Scientist: The target is a bacterial L,D-TPase catalytic domain-containing protein.

Its sequence is: MIATVTLHRAPGHRQRGVLKAGPRVLPCALGRGGPGVLKREGDGVTPAGGPLRPLWGYWRADRGPRPTTALRMIPTRADDGWCDAPAHPAYNRPVRLPFAASHETMWRTDALYDICIVLDWNMEPGRARDRGSAIFAHLAKDGYPPTEGCIALARRDMVWLLARIDRRTQVSVSA

The starting minibinder is: NEIEKFEDEALRKLLDLFRRYMEARRAGDKEEMERVMREYKELVKNPKAKEQLKLYIEALKAFYGDDPNFQAFAKEAKKLH

The predicted pose of the binder on its target:
Amino acid sequence: MIATVTLHRAPGHRQRGVLKAGPRVLPCALGRGGPGVLKREGDGVTPAGGPLRPLWGYWRADRGPRPTTALRMIPTRADDGWCDAPAHPAYNRPVRLPFAASHETMWRTDALYDICIVLDWNMEPGRARDRGSAIFAHLAKDGYPPTEGCIALARRDMVWLLARIDRRTQVSVSA
Amino acid sequence: NEIEKFEDEALRKLLDLFRRYMEARRAGDKEEMERVMREYKELVKNPKAKEQLKLYIEALKAFYGDDPNFQAFAKEAKKLH
């Protein structure tokens, strides 16, 4: 298993990264705000400065096989959501839809969350209001357009990576 | 582990060299471009580093594609392999 995955900003691009995992480098998209140590909800920043850890993942079992991984994977349900309302008690937590406060669906119509890995940003031991939520590693669109803060990988690279990581893996994002 | 440290250091150096090459090329700074490629030449004297750097350049082609600065850098690097 890979102990450390290191993410660097791609030269010439603020919103693209180069993710080193073992002997390979994997292109990725970063948040529209680039990597940064100061993050707020909605600022588009990919959090840097401390290691992130993969906690569990989602996969669209209706669209493809369960990825091979030591990481816990949950088949996505049509009513899976994620709360991003900074003042809500469920801030930065999975929720069941319908949900009255601000949230996103995990059951997207596009392919971005066909494989979606929850990273531990602002989840434990506690959540700071307005320090950001829903920081995932998920699939990239063609051309690697920027995210709202997540790390986006091509499907082939995500499948390769998932086979080689677990909950002990550290994702180190360089500012 | 020591293998991961070696690989990460090689990648960090490659990205730094490419960044400097790109900036120098945009500025028309041929002396800096040549200095970068001399530094790259020193790195590839180590056969393990050479192997890793070749793999990293190939992976970066998938991302940078037709970017003219990357193409120019990769072409010069290939001459030293």

Colleague: Every structure and every effect on binding here is computed, not measured.

Scientist: Binder Asp8, in helix 1, rests against target Lys20. How does the Asp8Trp mutant compare with the starting design in affinity?

Colleague: It is predicted to fall short. The tryptophan only grazes target His8 and Ser174. Other contacts shift, with binder Leu11 leaving target Lys20 and Val25 for His8. The bulky ring probably disturbs its neighbours without finding a good seat, and the starting design remains the current lead.

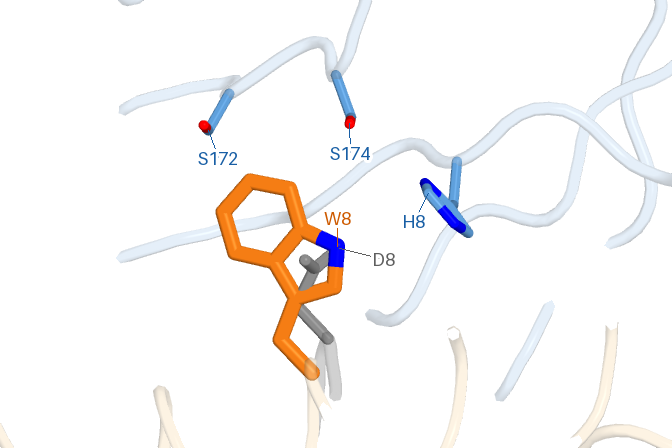
Asp8Trp near target His8, Ser172 and Ser174, with the old side chain overlaid in gray, the new one in orange and target residues in blue. The close-ups each come from a single predicted structure, whose polar contacts are dashed; only those that persist from model to model count as bonds in the text.

Scientist: Binder Leu60, in helix 3, just brushes target Val18. Following Leu60Lys, how does binding compare with the current lead?

Colleague: It is modelled to bind comparably, so the substitution is not kept. The lysine has no lasting contact with the target, and the binder sits in a different pose, which makes it hard to draw a lesson about this position.

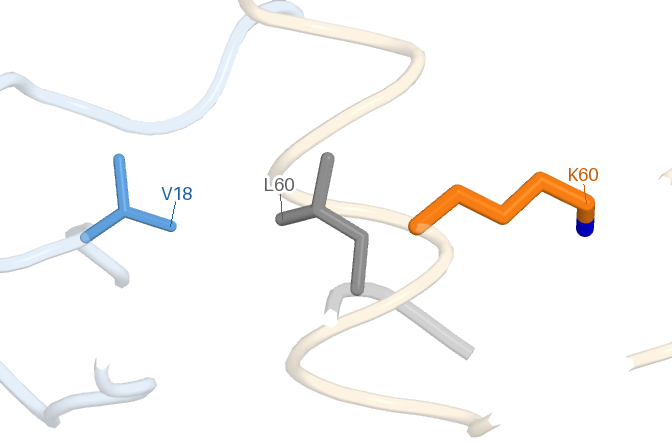
Leu60Lys beside target Val18.

Scientist: Binder Phe63, in helix 3, nestles among target Ala10, Arg16, Pro27, Cys28 and Tyr144. Is Phe63Tyr expected to keep, gain or lose binding?

Colleague: It is expected to lose a great deal. The tyrosine retains most of the packing and hydrogen-bonds to the backbone of target Gly17 and Cys28, while binder Leu15 loses target Val18. Those contacts do not explain so large a drop. Possibly, stripping water from the hydroxyl costs more than its new bonds repay.

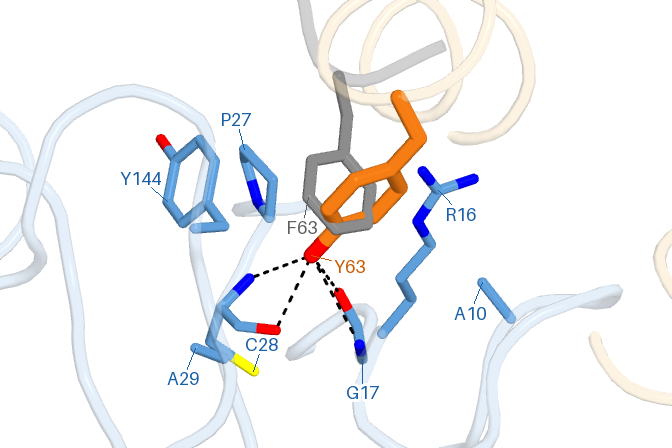
Phe63Tyr among target Ala10, Arg16, Gly17, Pro27, Cys28 and Tyr144.

Scientist: Binder Glu7, in helix 1, forms a salt bridge with target Lys20. What's the likely effect of Glu7Leu?

Colleague: No real change in predicted binding, and Glu7 stays. The leucine finds no steady partner. Helix 1 loses some packing against target Lys20 and Val25, while helix 3 gains some against target Gly17, Val18 and Val25. Either these shifts offset each other or the salt bridge contributes little.

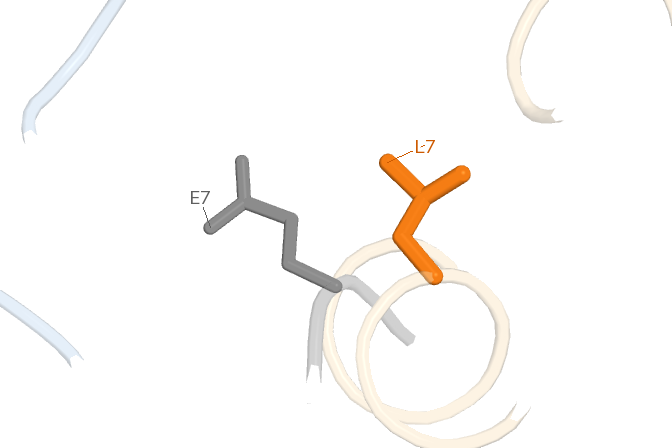
Glu7Leu, with no target residue close enough to show.

Scientist: Glu7Gln removes the charge facing target Lys20 but preserves the side chain's shape. Does this mutant bind less well than the current lead?

Colleague: No, it is predicted to bind about as well, and the lead is unchanged. The glutamine skims target Lys20, Gly22 and Pro23, and binder Gln52 gains a hydrogen bond to the backbone of that proline. With both uncharged replacements tolerated, this salt bridge appears dispensable.

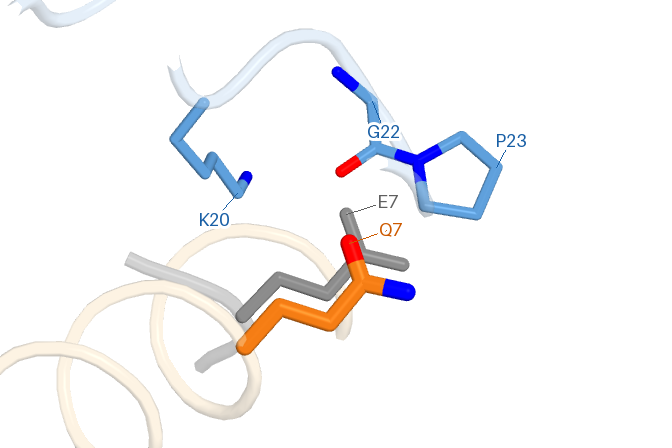
Glu7Gln near target Lys20, Gly22 and Pro23.

Scientist: Binder Gln52, in helix 3, makes only glancing contact with target Pro23 in the current lead. Give me a call on Gln52Ile: keep, cut, or indifferent?

Colleague: Indifferent; computed binding is flat, so it is not carried forward. The isoleucine leans on target Lys20, and binder Glu4 picks up target Thr4. However, binder Asp8, Leu11 and Leu15 lose target Lys20, Val25 and Val18, respectively, so gains and losses may cancel.

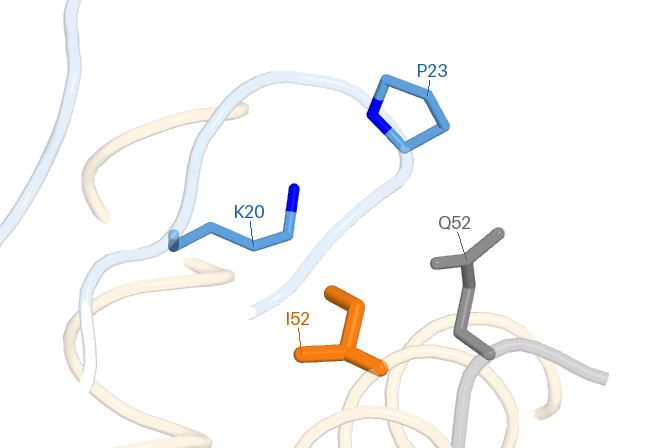
Gln52Ile with target Lys20 and Pro23.

Scientist: Binder Tyr64, in helix 3, lies against target Ala10, Pro11 and His13 and hydrogen-bonds to the proline's backbone. How does Tyr64Asn compare with the current lead in affinity?

Colleague: It falls far short in the prediction. Asparagine makes a hydrogen bond to target His13, but the ring's packing and the backbone bond are gone. A short polar side chain apparently cannot cover this target loop as tyrosine does.

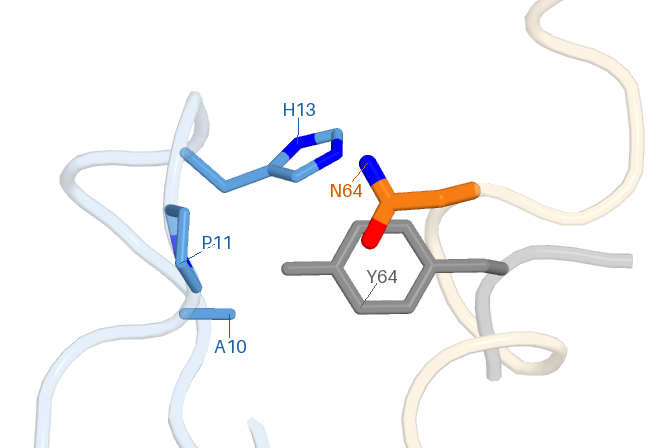
Tyr64Asn beside target Ala10, Pro11 and His13.

Scientist: Binder Arg26, in helix 1, has no stable contact with the target. How does the binder fare after Arg26Lys?

Colleague: Predicted binding is comparable, and Arg26 stays. Lysine does not engage the target either, and exchanging one positive side chain for another outside the interface presumably changes little.

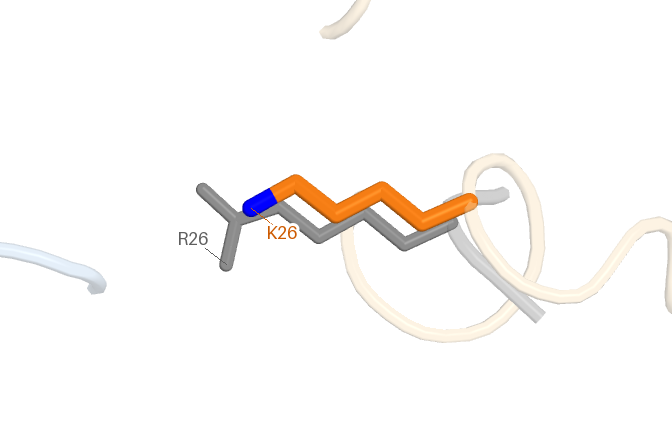
Arg26Lys, with no target residue near enough to be drawn.

Scientist: Binder Leu11, in helix 1, sits against target Lys20 and Val25. Would you expect Leu11Tyr to keep, gain or lose binding?

Colleague: It is predicted to lose binding. Tyrosine keeps both partners, adds target His8 and Val18, and hydrogen-bonds to the Val18 backbone, while binder Asp8 loses target Lys20. The richer contacts do not account for the loss, though a larger ring with a polar tip may fit these target strands less comfortably than leucine.

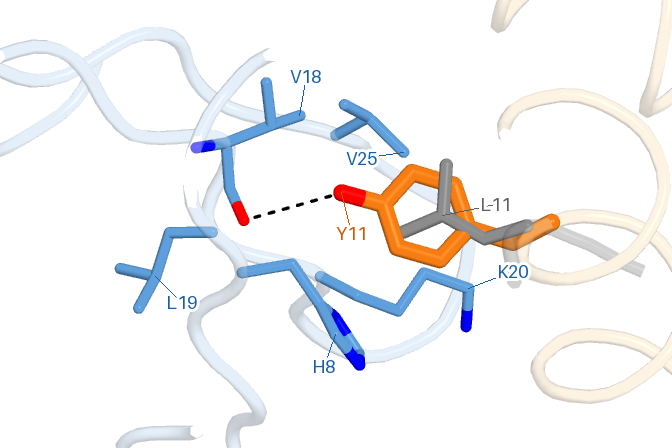
Leu11Tyr with target His8, Val18, Lys20 and Val25.

Scientist: Binder Asp8 still touches target Lys20 in the current lead. What's the likely effect of Asp8Glu?

Colleague: A predicted gain in binding, and this mutant becomes the current lead. Glutamate hydrogen-bonds to target Thr6 and His8 and rests on that threonine, while binder Leu11 also meets target His8. The extra methylene probably lets the same charged group reach polar partners on the strand that aspartate misses.

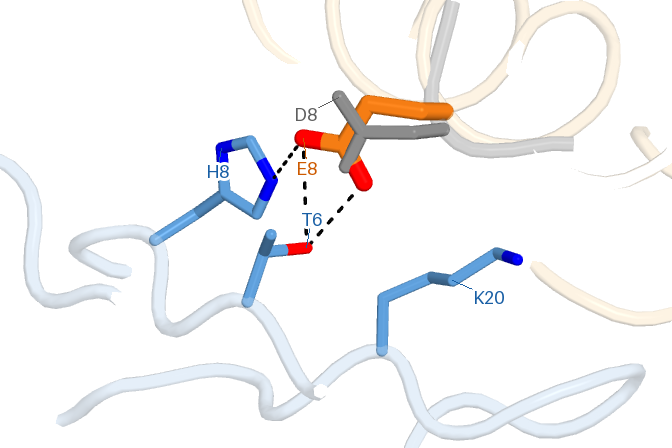
Asp8Glu near target Thr6, His8 and Lys20.

Scientist: With Glu8 in place, binder Gln52 still only brushes target Pro23. Does Gln52Leu bind less well than the current lead?

Colleague: No, it is modelled to bind better, and Leu52 joins Glu8 in the lead. Leucine settles against target Pro23, and binder Glu4 gains hydrogen bonds to the backbone of target Ala3 and Thr4. A nonpolar side chain plausibly suits the proline ring. Shape may matter too, since isoleucine met target Lys20 instead and brought no benefit, although that mutant still had Asp8.

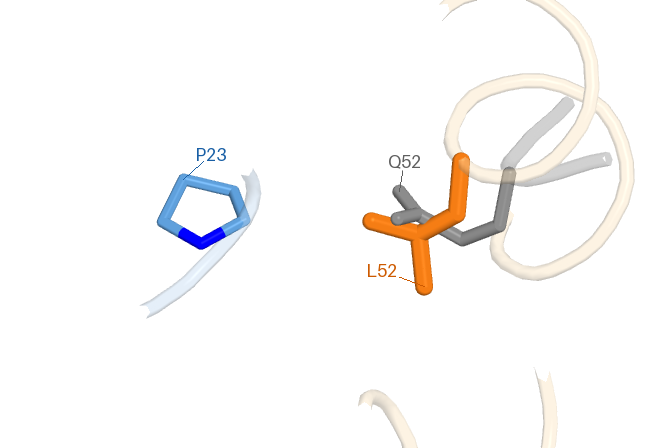
Gln52Leu beside target Pro23.

Scientist: Binder Tyr56, in helix 3, now lies against target Arg24 and Val25. Your call on Tyr56Asp: keep, cut, or indifferent?

Colleague: Keep; predicted binding improves, so Asp56 enters the current lead. Aspartate still touches target Val25 and forms a salt bridge with target Lys20. Binder Glu4 and Glu7 both let go of that lysine, which suggests that its positive charge is better met from helix 3.

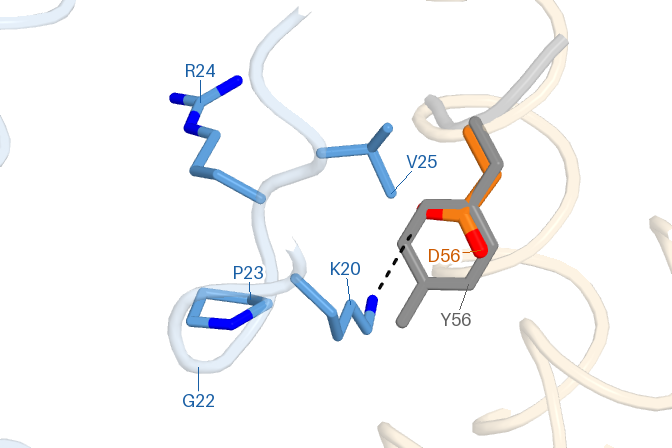
Tyr56Asp with target Lys20, Arg24 and Val25.

Scientist: Binder Glu8 rests on target Thr6 and hydrogen-bonds to target His8. How does Glu8His compare with the current lead in affinity?

Colleague: The prediction is a close match, so Glu8 stays. The new histidine hydrogen-bonds to target Thr6 and the backbone of target Thr4, and touches target Val5, Thr6 and Lys20. Reaching this strand with hydrogen bonds seems more important than carrying a negative charge.

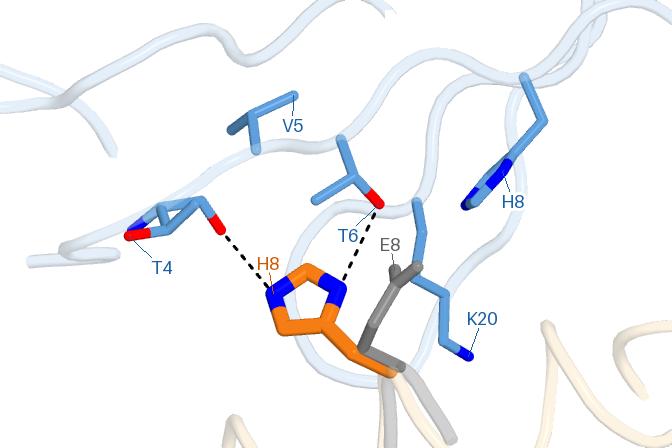
Glu8His near target Thr4, Val5, Thr6, His8 and Lys20.

Scientist: Binder Leu11 remains against target Lys20 and Val25. Following Leu11Glu, how does binding compare with the current lead?

Colleague: It is predicted to be far worse. The binder cannot be placed reliably on the target, so its new contacts are unknown. A likely cause is that a charged group replaces nonpolar packing against target Val25, a cost that the nearby lysine apparently does not make up for.

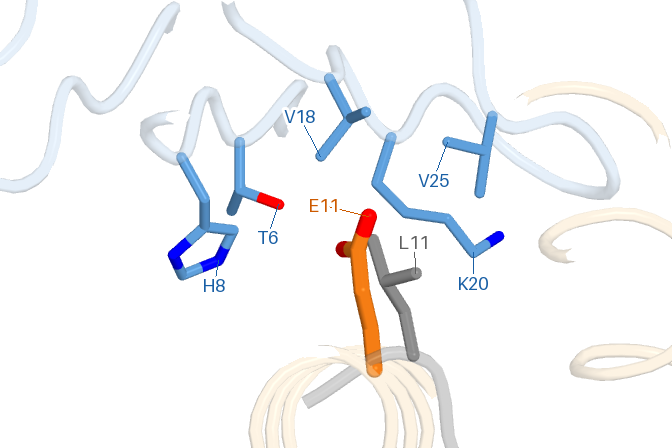
Leu11Glu with target Thr6, His8, Val18, Lys20 and Val25.

Scientist: Binder Glu4, early in helix 1, touches target Ile2 and Ala3 and hydrogen-bonds to the backbone of target Ala3 and Thr4. Is Glu4Ile expected to keep, gain or lose binding?

Colleague: It is expected to lose binding. Isoleucine scarcely reaches target Ala3 and Thr4, and its side chain cannot form hydrogen bonds. That probably loosens the hold on the target's N-terminal segment.

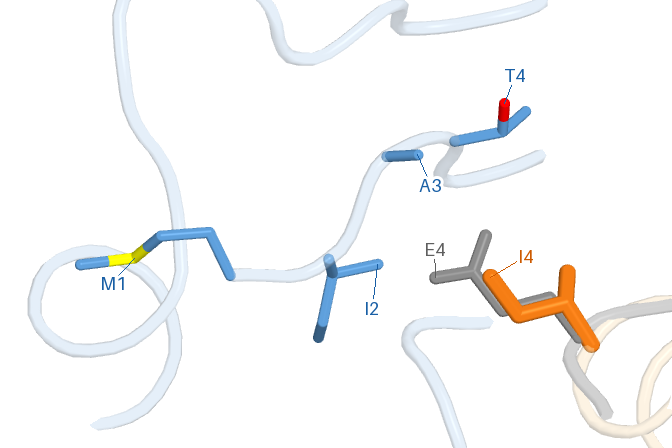
Glu4Ile beside target Met1, Ile2, Ala3 and Thr4.

Scientist: Binder Phe63 is still surrounded by target Ala10, Arg16, Pro27, Cys28 and Tyr144. Does Phe63Trp bind less well than the current lead?

Colleague: No, about as well by prediction, and Phe63 stays. Tryptophan loses target Ala10, keeps the other partners and hydrogen-bonds to the backbone of target Gly17. The site seems to have room for a larger ring, so tyrosine's problem is more likely the placement of its hydroxyl than its bulk.

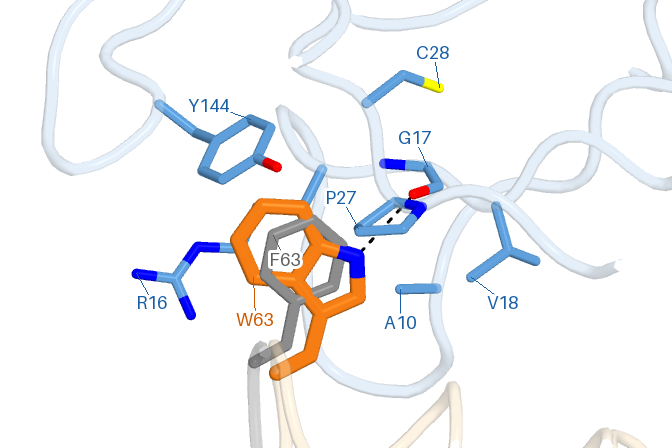
Phe63Trp among target Ala10, Arg16, Gly17, Pro27, Cys28 and Tyr144.

Scientist: Which design is best overall?

Colleague: Asp8Glu/Gln52Leu/Tyr56Asp. It is predicted to bind far better than the start, and its interface is modelled with confidence.

Its sequence is: NEIEKFEEEALRKLLDLFRRYMEARRAGDKEEMERVMREYKELVKNPKAKELLKLDIEALKAFYGDDPNFQAFAKEAKKLH

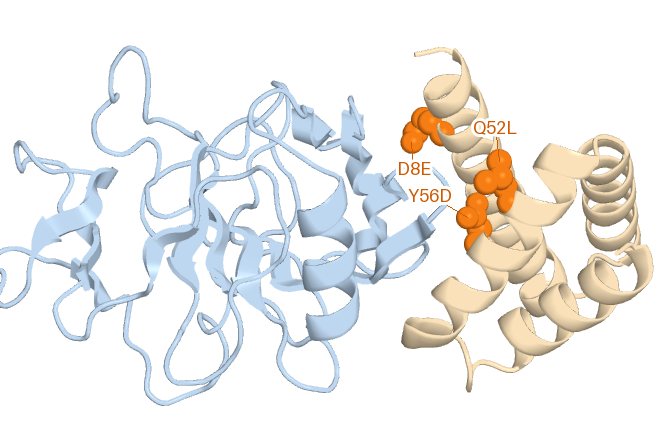
The whole complex, with the target in pale blue, the binder in pale orange and the Asp8Glu/Gln52Leu/Tyr56Asp side chains as orange spheres.

Scientist: What does this target want from a binder?

Colleague: The predictions favor an interface anchored by aromatic and nonpolar side chains. Binder position 63 takes phenylalanine or tryptophan against target Arg16, Pro27, Cys28 and Tyr144. Binder Tyr64 covers target Pro11 and His13 and bonds to the loop's backbone, while binder Leu11 lies against target Lys20 and Val25.

Around these, they favor glutamate at binder position 4 to bond with the target's N-terminal backbone, and glutamate or histidine at binder position 8 to reach the strand bearing target Thr6. In the binder's helix 3, they favor Leu52 against target Pro23 and Asp56 paired with target Lys20. Binder positions 7, 26 and 60 tolerate the substitutions tried, though lysine at 60 changes the pose.

On the binder, the predictions argue most strongly against tyrosine at 63, asparagine at 64 and glutamate at 11, and also against tyrosine at 11, tryptophan at 8 and isoleucine at 4. Extra contacts alone are a poor guide, since tyrosine at either 11 or 63 adds hydrogen bonding yet lowers predicted binding.